Researcher: The target is a PemK/MazF family toxin from a type II toxin-antitoxin system in Alphaproteobacteria: MVVICNYNSGFREPEMVKERLAVVVSPRLPHRDRLCTVVPLSTTPARAGIRYQCKIMLPTPAPAPYEGTLKWAKADMLATVCYDRLTLPYTGRDPVGGKRKYLKIIVPESGMQDIRLAMLHALGMESLTSKPAEPI

The starting design is a 91-residue minibinder: GAPERLKRFLKRLARRDPAAALNVLIEVMGAVQGRGIPNSNAEISEVMADYGDEPIPSASPEELREAMREALRELAEENPRFRRELRRMVS

Computed backbone of the complex, before any changes:
């Protein structure tokens, strides 16, 4: 499921560059409520040879400011976050008590398989067989 | 130290429940490298306590990331049931 993730700890105004689309990749840890693991999405393509990032196509275009269907999942930037950082994508933004139209954008299973493989590469599987330069 | 404790915990968990070990490894790596949690050592200790293990002493994020990568590599080489969970994850 695609969400908006606020990567700013403690900032009160999320300017647009500090919030990103992300894909929820954690299944379930039954005792770990209010936490999940996400992989951010970007319009910046992966550099050639990078296996810990992958191209995905959203089934519907993301709303502003994240317009489009073509995204790259940056699995090397996966993060575990509290649910308070997460919002569904929406249109008709209303800063106070107003009506928002929330969108449920589900990454197709083939895209999720690609993201999970990129996650394994980001977690170090590629470093066992060929050791790339430290990505971060 | 904390890195050795974490790796030992993951290997012990993977013998009992390889799927849980994989899920914990993902959650913990996200906690260590992400900026979503202010105290990754405390979060790791809570995860370990959920599986009946003692809290870890403090360690740098880099030390913890290396321990997680080593645990993943060693489990993928040594534990056939864990390898099956890796394959299931991407299939």
């Amino acid at each position: 499921m695609v969400v908006i993730c606020n990567y700013n700890s403690g900032f009160r105004e999320p300017e647009m560059v500090k919030e990103r689309l992300a894909v929820v990749v954690s299944p379930r840890l039954p005792h770990r409520d209010r936490l999940c693991t996400v992989v951010p999405l970007s319009t910046t393509p992966a550099r050639a040879g990078i296996r810990y990032q992958c191209k995905i196509m959203l089934p519907t275009p993301a709303p502003a400011p994240y317009e489009g269907t073509l995204k790259w999942a940056k699995a090397d930037m996966l993060a575990t976050v509290c649910y308070d950082r997460l919002t569904l994508p929406y249109t008709g933004r209303d800063p106070v008590g107003g009506k928002r139209k929330y969108l449920k954008i589900i990454v197709p299973e083939s895209g999720m398989q690609d993201i999970r493989l990129a996650m394994l590469h980001a977690l170090g599987m590629e470093s066992l067989t060929s050791k790339p330069a430290e990505p971060i | 130290g904390a890195p050795e404790r974490l790796k030992r915990f993951l290997k012990r968990l993977a013998r009992r429940d390889p799927a849980a070990a994989l899920n914990v490894l993902i959650e913990v790596m996200g906690a260590v490298q992400g900026r979503g949690i202010p105290n990754s050592n405390a979060e790791i200790s809570e995860v370990m306590a959920d599986y009946g293990d003692e809290p870890i002493p403090s360690a740098s994020p880099e030390e913890l990331r290396e321990a997680m990568r080593e645990a993943l590599r060693e489990l993928a080489e040594e534990n056939p049931r864990f390898r099956r969970e890796l394959r299931r994850m991407v299939s």

How does it sit?

Modeller: Binder helix 2 lies against the target strand carrying T80, while helices 4 and 5 meet the target's hydrophobic patch around L120 and L123. All structures and outcomes here are computed, with no experimental confirmation.

Researcher: With binder mutations A19->S and R73->L, does it become less sticky toward the target?

Modeller: Yes, it is predicted to be less sticky, so the starting design remains the current lead. Binder A19 has no steady contact, while R73 rests on target L128. The mutant cannot be placed reliably, leaving the cause unclear.

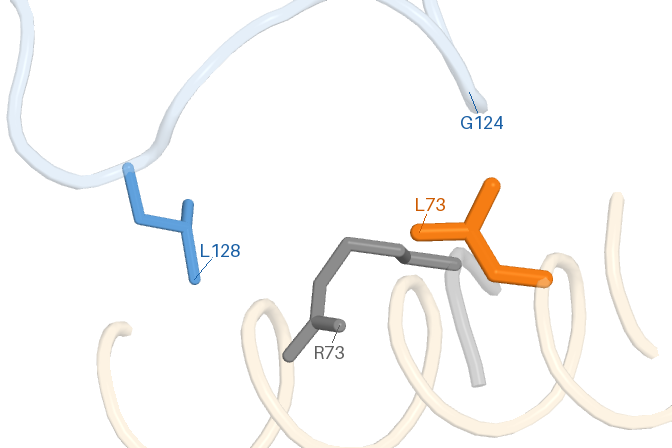
R73->L near target G124 and L128, with the old side chain gray, the new one orange and target residues blue. Here and below, any dashes link polar atoms that lie close in one sampled model; a bond that most other predictions lack is treated as absent in the text.

Researcher: Do E27->K and A31->L weaken the interaction?

Modeller: No, the predicted interaction tightens, and both are kept. Binder position 27 trades a salt bridge with target R32 for one with D33, retaining its backbone hydrogen bond to T80. Leucine at 31 packs against target L35 and T80, where alanine only grazes T80. Either change could help.

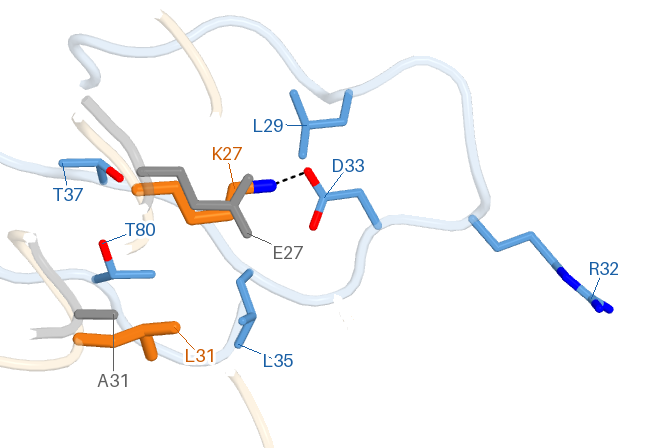
E27->K and A31->L among target R32, D33, L35 and T80.

Researcher: How do G30->A and L72->M look for binding?

Modeller: Very poor; predicted binding deteriorates sharply, with no dependable pose. Binder G30 and target T80 hydrogen-bond backbone to backbone, so even a methyl group may crowd them. Methionine could also disturb binder L72's packing on target L123 and M125.

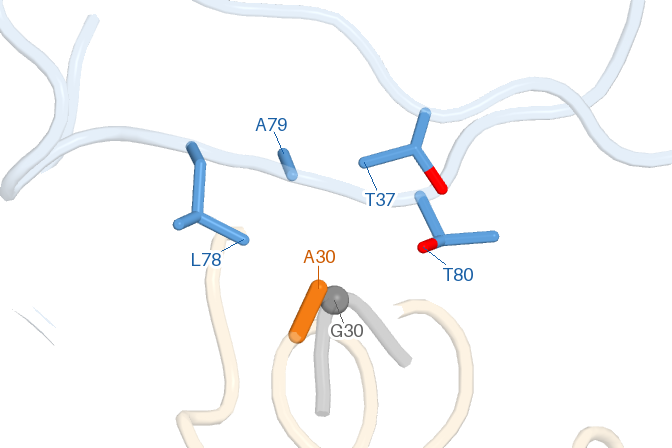
G30->A beside target T37, L78, A79 and T80.

Researcher: Is the binder less sticky with G30->D and L72->F?

Modeller: Yes, far less in the prediction, and its placement is uncertain. Aspartate would push a charge against the target strand, while phenylalanine adds bulk beside target L123 and M125.

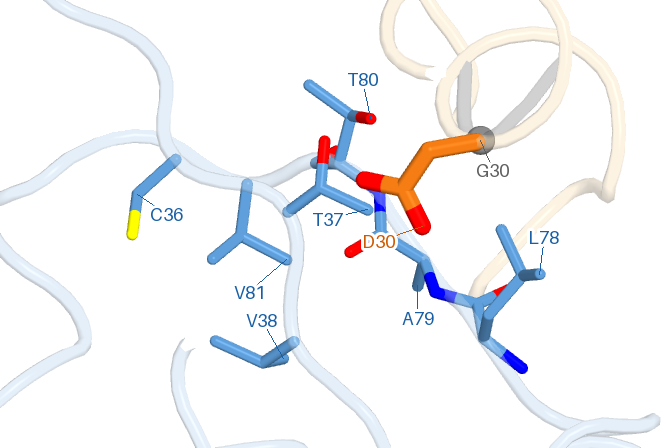
G30->D overlaid on the current lead's pose, near target T37, A79 and T80.

Researcher: Do Y51->A, A76->L and V90->L weaken the interaction?

Modeller: Yes, it is predicted to weaken greatly. In the current lead, these positions respectively touch target H31, graze M125, and pack against R116, L117 and L120. With no trustworthy mutant pose, lost aromatic packing cannot be distinguished from crowding.

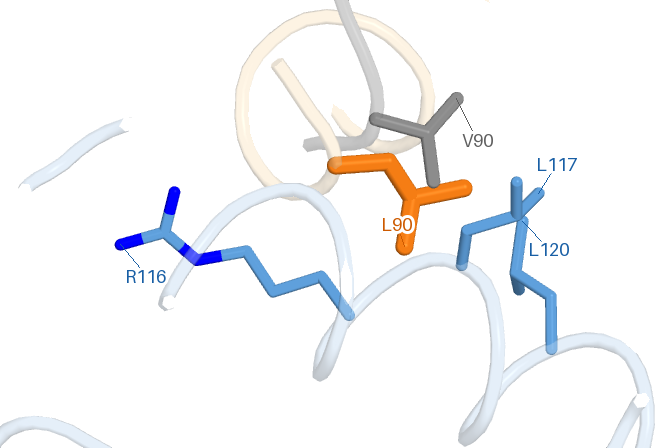
V90->L overlaid on the current lead's pose, near target R116, L117 and L120.

Researcher: How do M29->A and Q33->N look?

Modeller: Promising: predicted binding improves, making this the current lead. Both shorter side chains keep their partners, alanine touching target L123 and asparagine hydrogen-bonding to the backbone of target D76 and L78. Binder R69 gains a hydrogen bond to target A122, and binder L86 packs against target L120, perhaps reflecting a snugger fit.

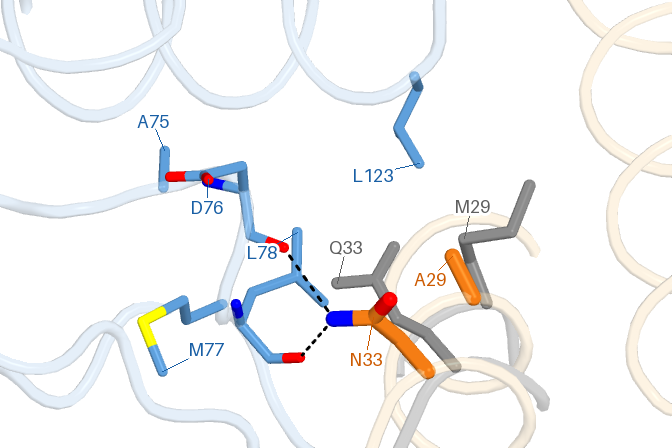
Q33->N and M29->A with target D76, L78 and L123.

Researcher: Do I26->M and N33->G make it less sticky?

Modeller: Yes, much less by prediction, with no convincing pose. Glycine removes the amide that bonds to target D76 and L78, and flexible methionine replaces a branched contact with target M119. Either could be responsible.

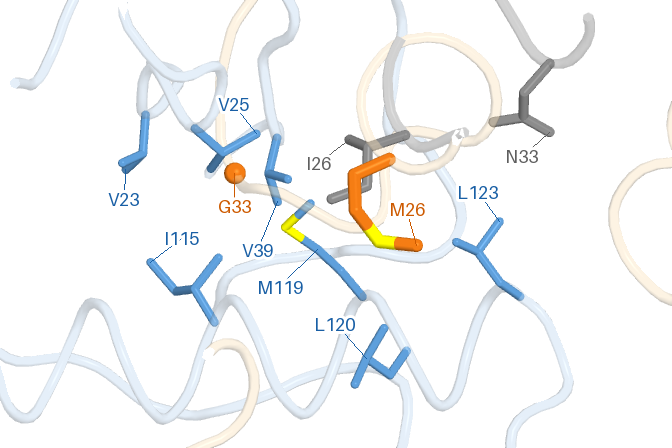
I26->M and N33->G overlaid on the current lead's pose, with target M119, L120 and L123.

Researcher: Do G30->F and G34->T weaken the interaction?

Modeller: Yes, the modelled interaction weakens severely, and no clear pose emerges. Binder G30 bonds to target T80, and binder G34 brushes target L78 and A79. Larger residues probably obstruct that close approach.

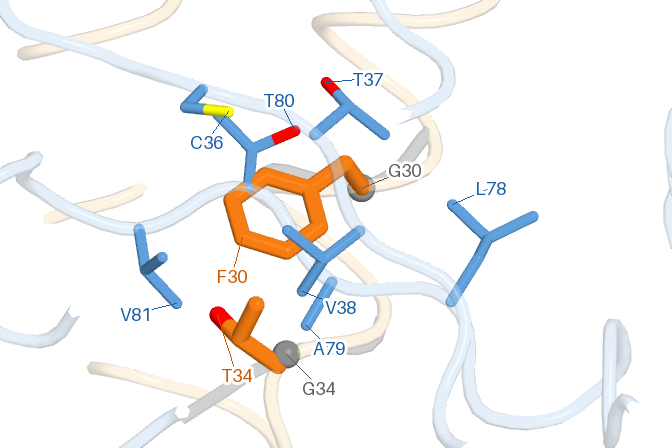
G30->F and G34->T overlaid on the current lead's pose, near target L78, A79 and T80.

Researcher: What is the outlook for G30->N, D50->E and L86->D?

Modeller: Poor; computed binding falls steeply, leaving the placement unresolved. Asparagine may crowd target T80, and aspartate puts a charge where leucine meets target L120. Binder D50 touches target H31, but its mutation cannot be judged separately.

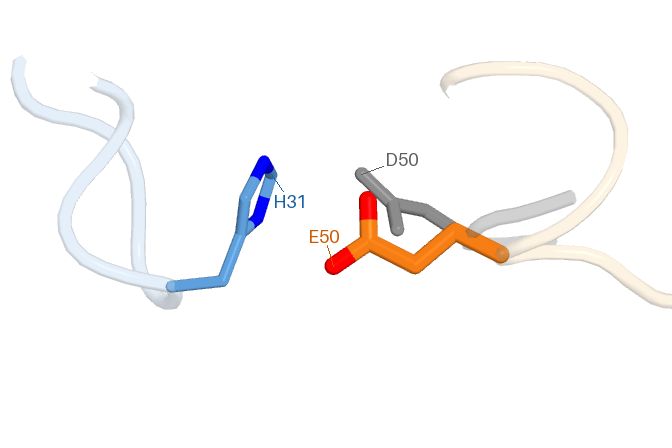
D50->E overlaid on the current lead's pose, beside target H31.

Researcher: With N23->S and E77->W, is it less sticky?

Modeller: No, it is predicted to be stickier, and both carry forward. Serine preserves the contact with target P27. Tryptophan just reaches target K131, where glutamate has no steady partner. These small differences do not clearly explain the gain.

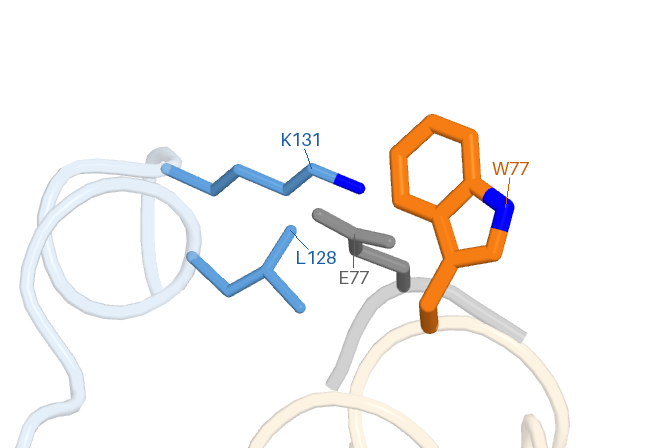
E77->W near target L128 and K131.

Researcher: Do I37->V, E46->R and D50->E weaken the interaction?

Modeller: No, the modelled interaction tightens, and all three join the current lead. Binder position 37 exchanges packing on target V81 for light touches on L35, T80 and C82. Arginine newly grazes target R34, and binder position 50 loses its faint contact with target H31. The contacts offer no obvious explanation.

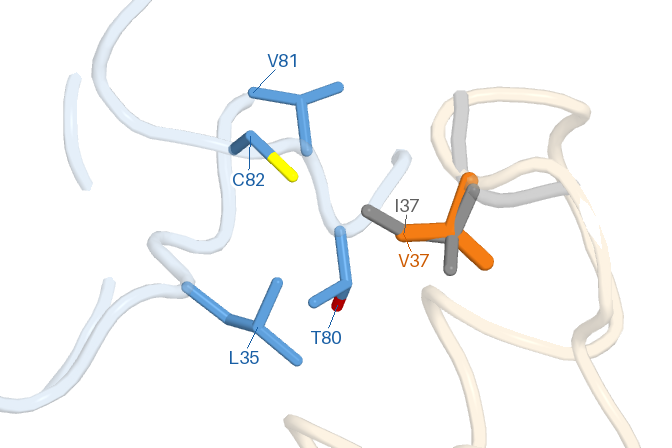
I37->V among target L35, T80, V81 and C82.

Researcher: How do L31->N and G36->M look for binding?

Modeller: Very poor; predicted binding drops heavily, without a reliable pose. Asparagine replaces hydrophobic packing on target T80. Binder G36 hydrogen-bonds through its backbone to target R85, and that loop shape may depend on glycine.

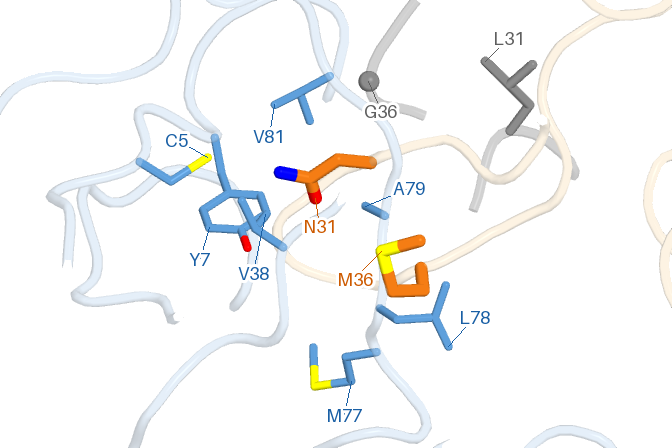
G36->M and L31->N overlaid on the current lead's pose, with target Y7, M77, A79 and V81.

Researcher: Does the binder lose stickiness with R46->W and V90->S?

Modeller: Yes, a large loss is predicted. Binder V90 nestles among target R116, L117, L120 and L128, whereas serine keeps only L117, suggesting it is too small and polar. Binder position 46 merely shifts a glancing contact from target R34 to R32. Binder A29 also loses target L123.

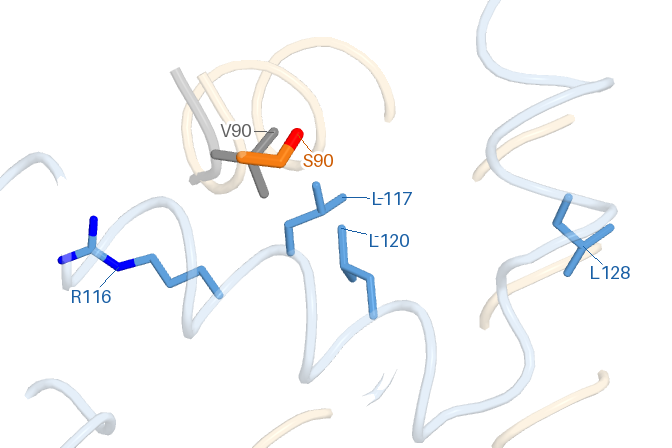
V90->S with target R116, L117, L120 and L128.

Researcher: Do K27->F and W77->E weaken the interaction?

Modeller: No, the predicted interaction is essentially unaffected, and the current lead stays. Phenylalanine gives up the salt bridge to target D33 but packs against L29, R32, L35 and T80. That may offset both the lost bridge and tryptophan's lost contact with target P132.

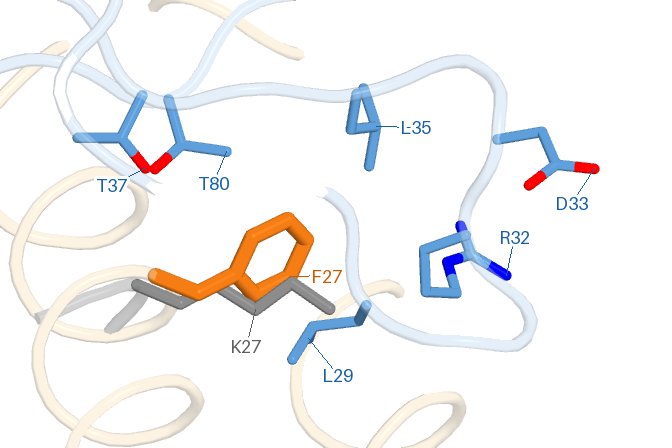
K27->F among target L29, R32, D33, L35 and T80.

Researcher: How does K27->F look with R35->G?

Modeller: Unremarkable, with predicted binding about unchanged, so neither is kept. Hydrophobic packing again replaces the salt bridge. Binder position 35 loses target F11 but gains a backbone hydrogen bond to target R85, possibly an even trade.

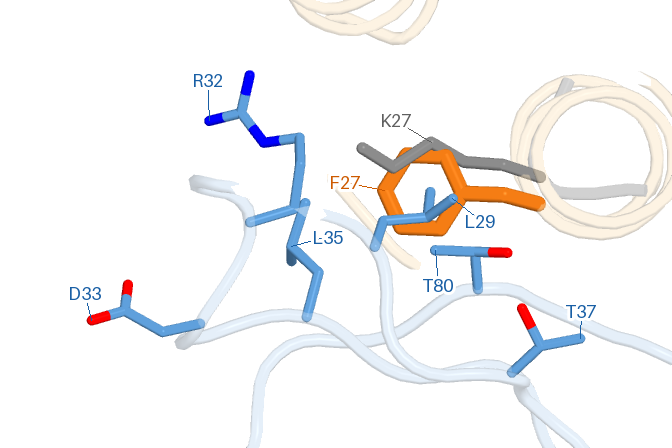
K27->F beside target L29, D33, L35 and T80.

Researcher: Is it less sticky with R35->F and S91->T?

Modeller: Yes, less sticky in the prediction. Phenylalanine keeps target F11 and adds Y7 and A79, while threonine preserves the backbone bond to target Q113. Binder A29 loses target L123, which may matter, but the contacts do not settle the cause.

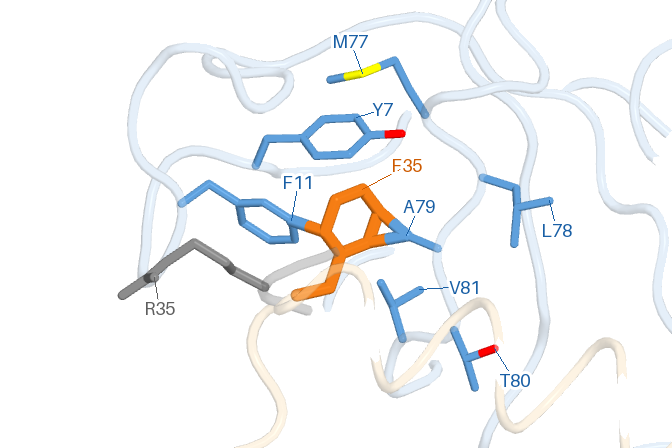
R35->F near target Y7, F11 and A79.

Researcher: Do R35->Y and M89->E weaken the interaction?

Modeller: Yes, it is expected to weaken greatly, and the pose shifts. Tyrosine only skims target F11, where arginine packs. Glutamate forms a salt bridge with target R116 but loses methionine's packing on R116 and L120, suggesting that charge pairing is a poor substitute here.

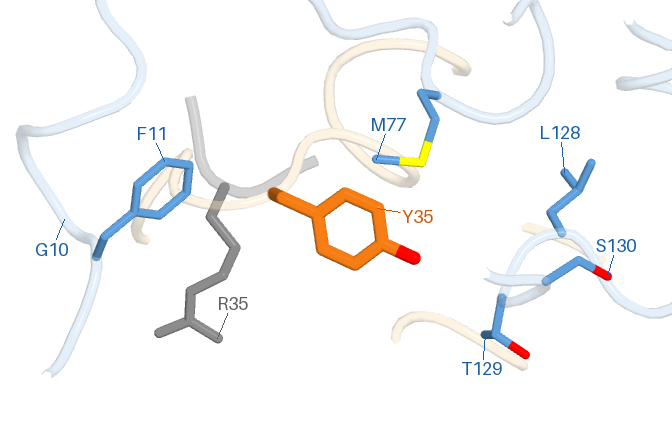
R35->Y with target G10, F11 and M77.

Researcher: How do A19->S, K27->Y and V90->L look?

Modeller: Poor; predicted binding deteriorates. Binder position 19 still lacks a steady contact, tyrosine swaps the bridge to target D33 for packing around L29 and L35, and leucine keeps valine's partners. Subtle crowding is possible, but no single cause stands out.

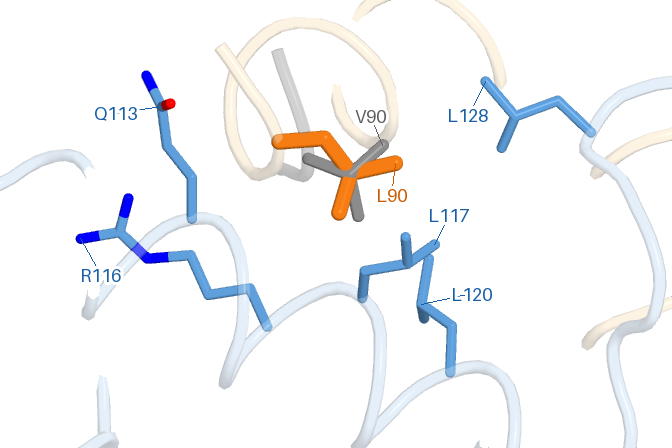
V90->L among target R116, L117, L120 and L128.

Researcher: Which design comes out best overall?

Modeller: The one combining N23->S, E27->K, M29->A, A31->L, Q33->N, I37->V, E46->R, D50->E and E77->W. It has a confidently modelled interface and is predicted to bind far better than the start.

Its sequence is: GAPERLKRFLKRLARRDPAAALSVLIKVAGLVNGRGVPNSNAEISRVMAEYGDEPIPSASPEELREAMREALRELAWENPRFRRELRRMVS

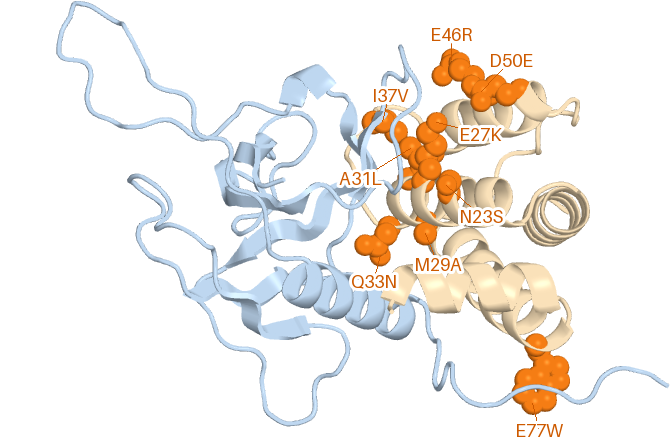
The final complex, with the target pale blue, the binder pale orange and side chains that differ from the start as orange spheres.

Researcher: What does this target want from a binder?

Modeller: The predictions favor a close backbone approach to target T80, with glycine at binder position 30. Around it, they favor small alanine at 29, hydrophobic isoleucine at 26 and leucine at 31, asparagine at 33 for the target backbone, and glycine at 36. Binder position 27 accommodates lysine for target D33 or phenylalanine for the neighboring leucines.

They also favor hydrophobic cover from binder L72, L86, M89 and V90 over the target patch spanning L117 to L128. Since the mutations come in groups, individual preferences remain inferences. The predictions argue against adding a side chain at binder position 30, putting polar residues at 86, 89 or 90, and assuming that extra contacts alone improve a design.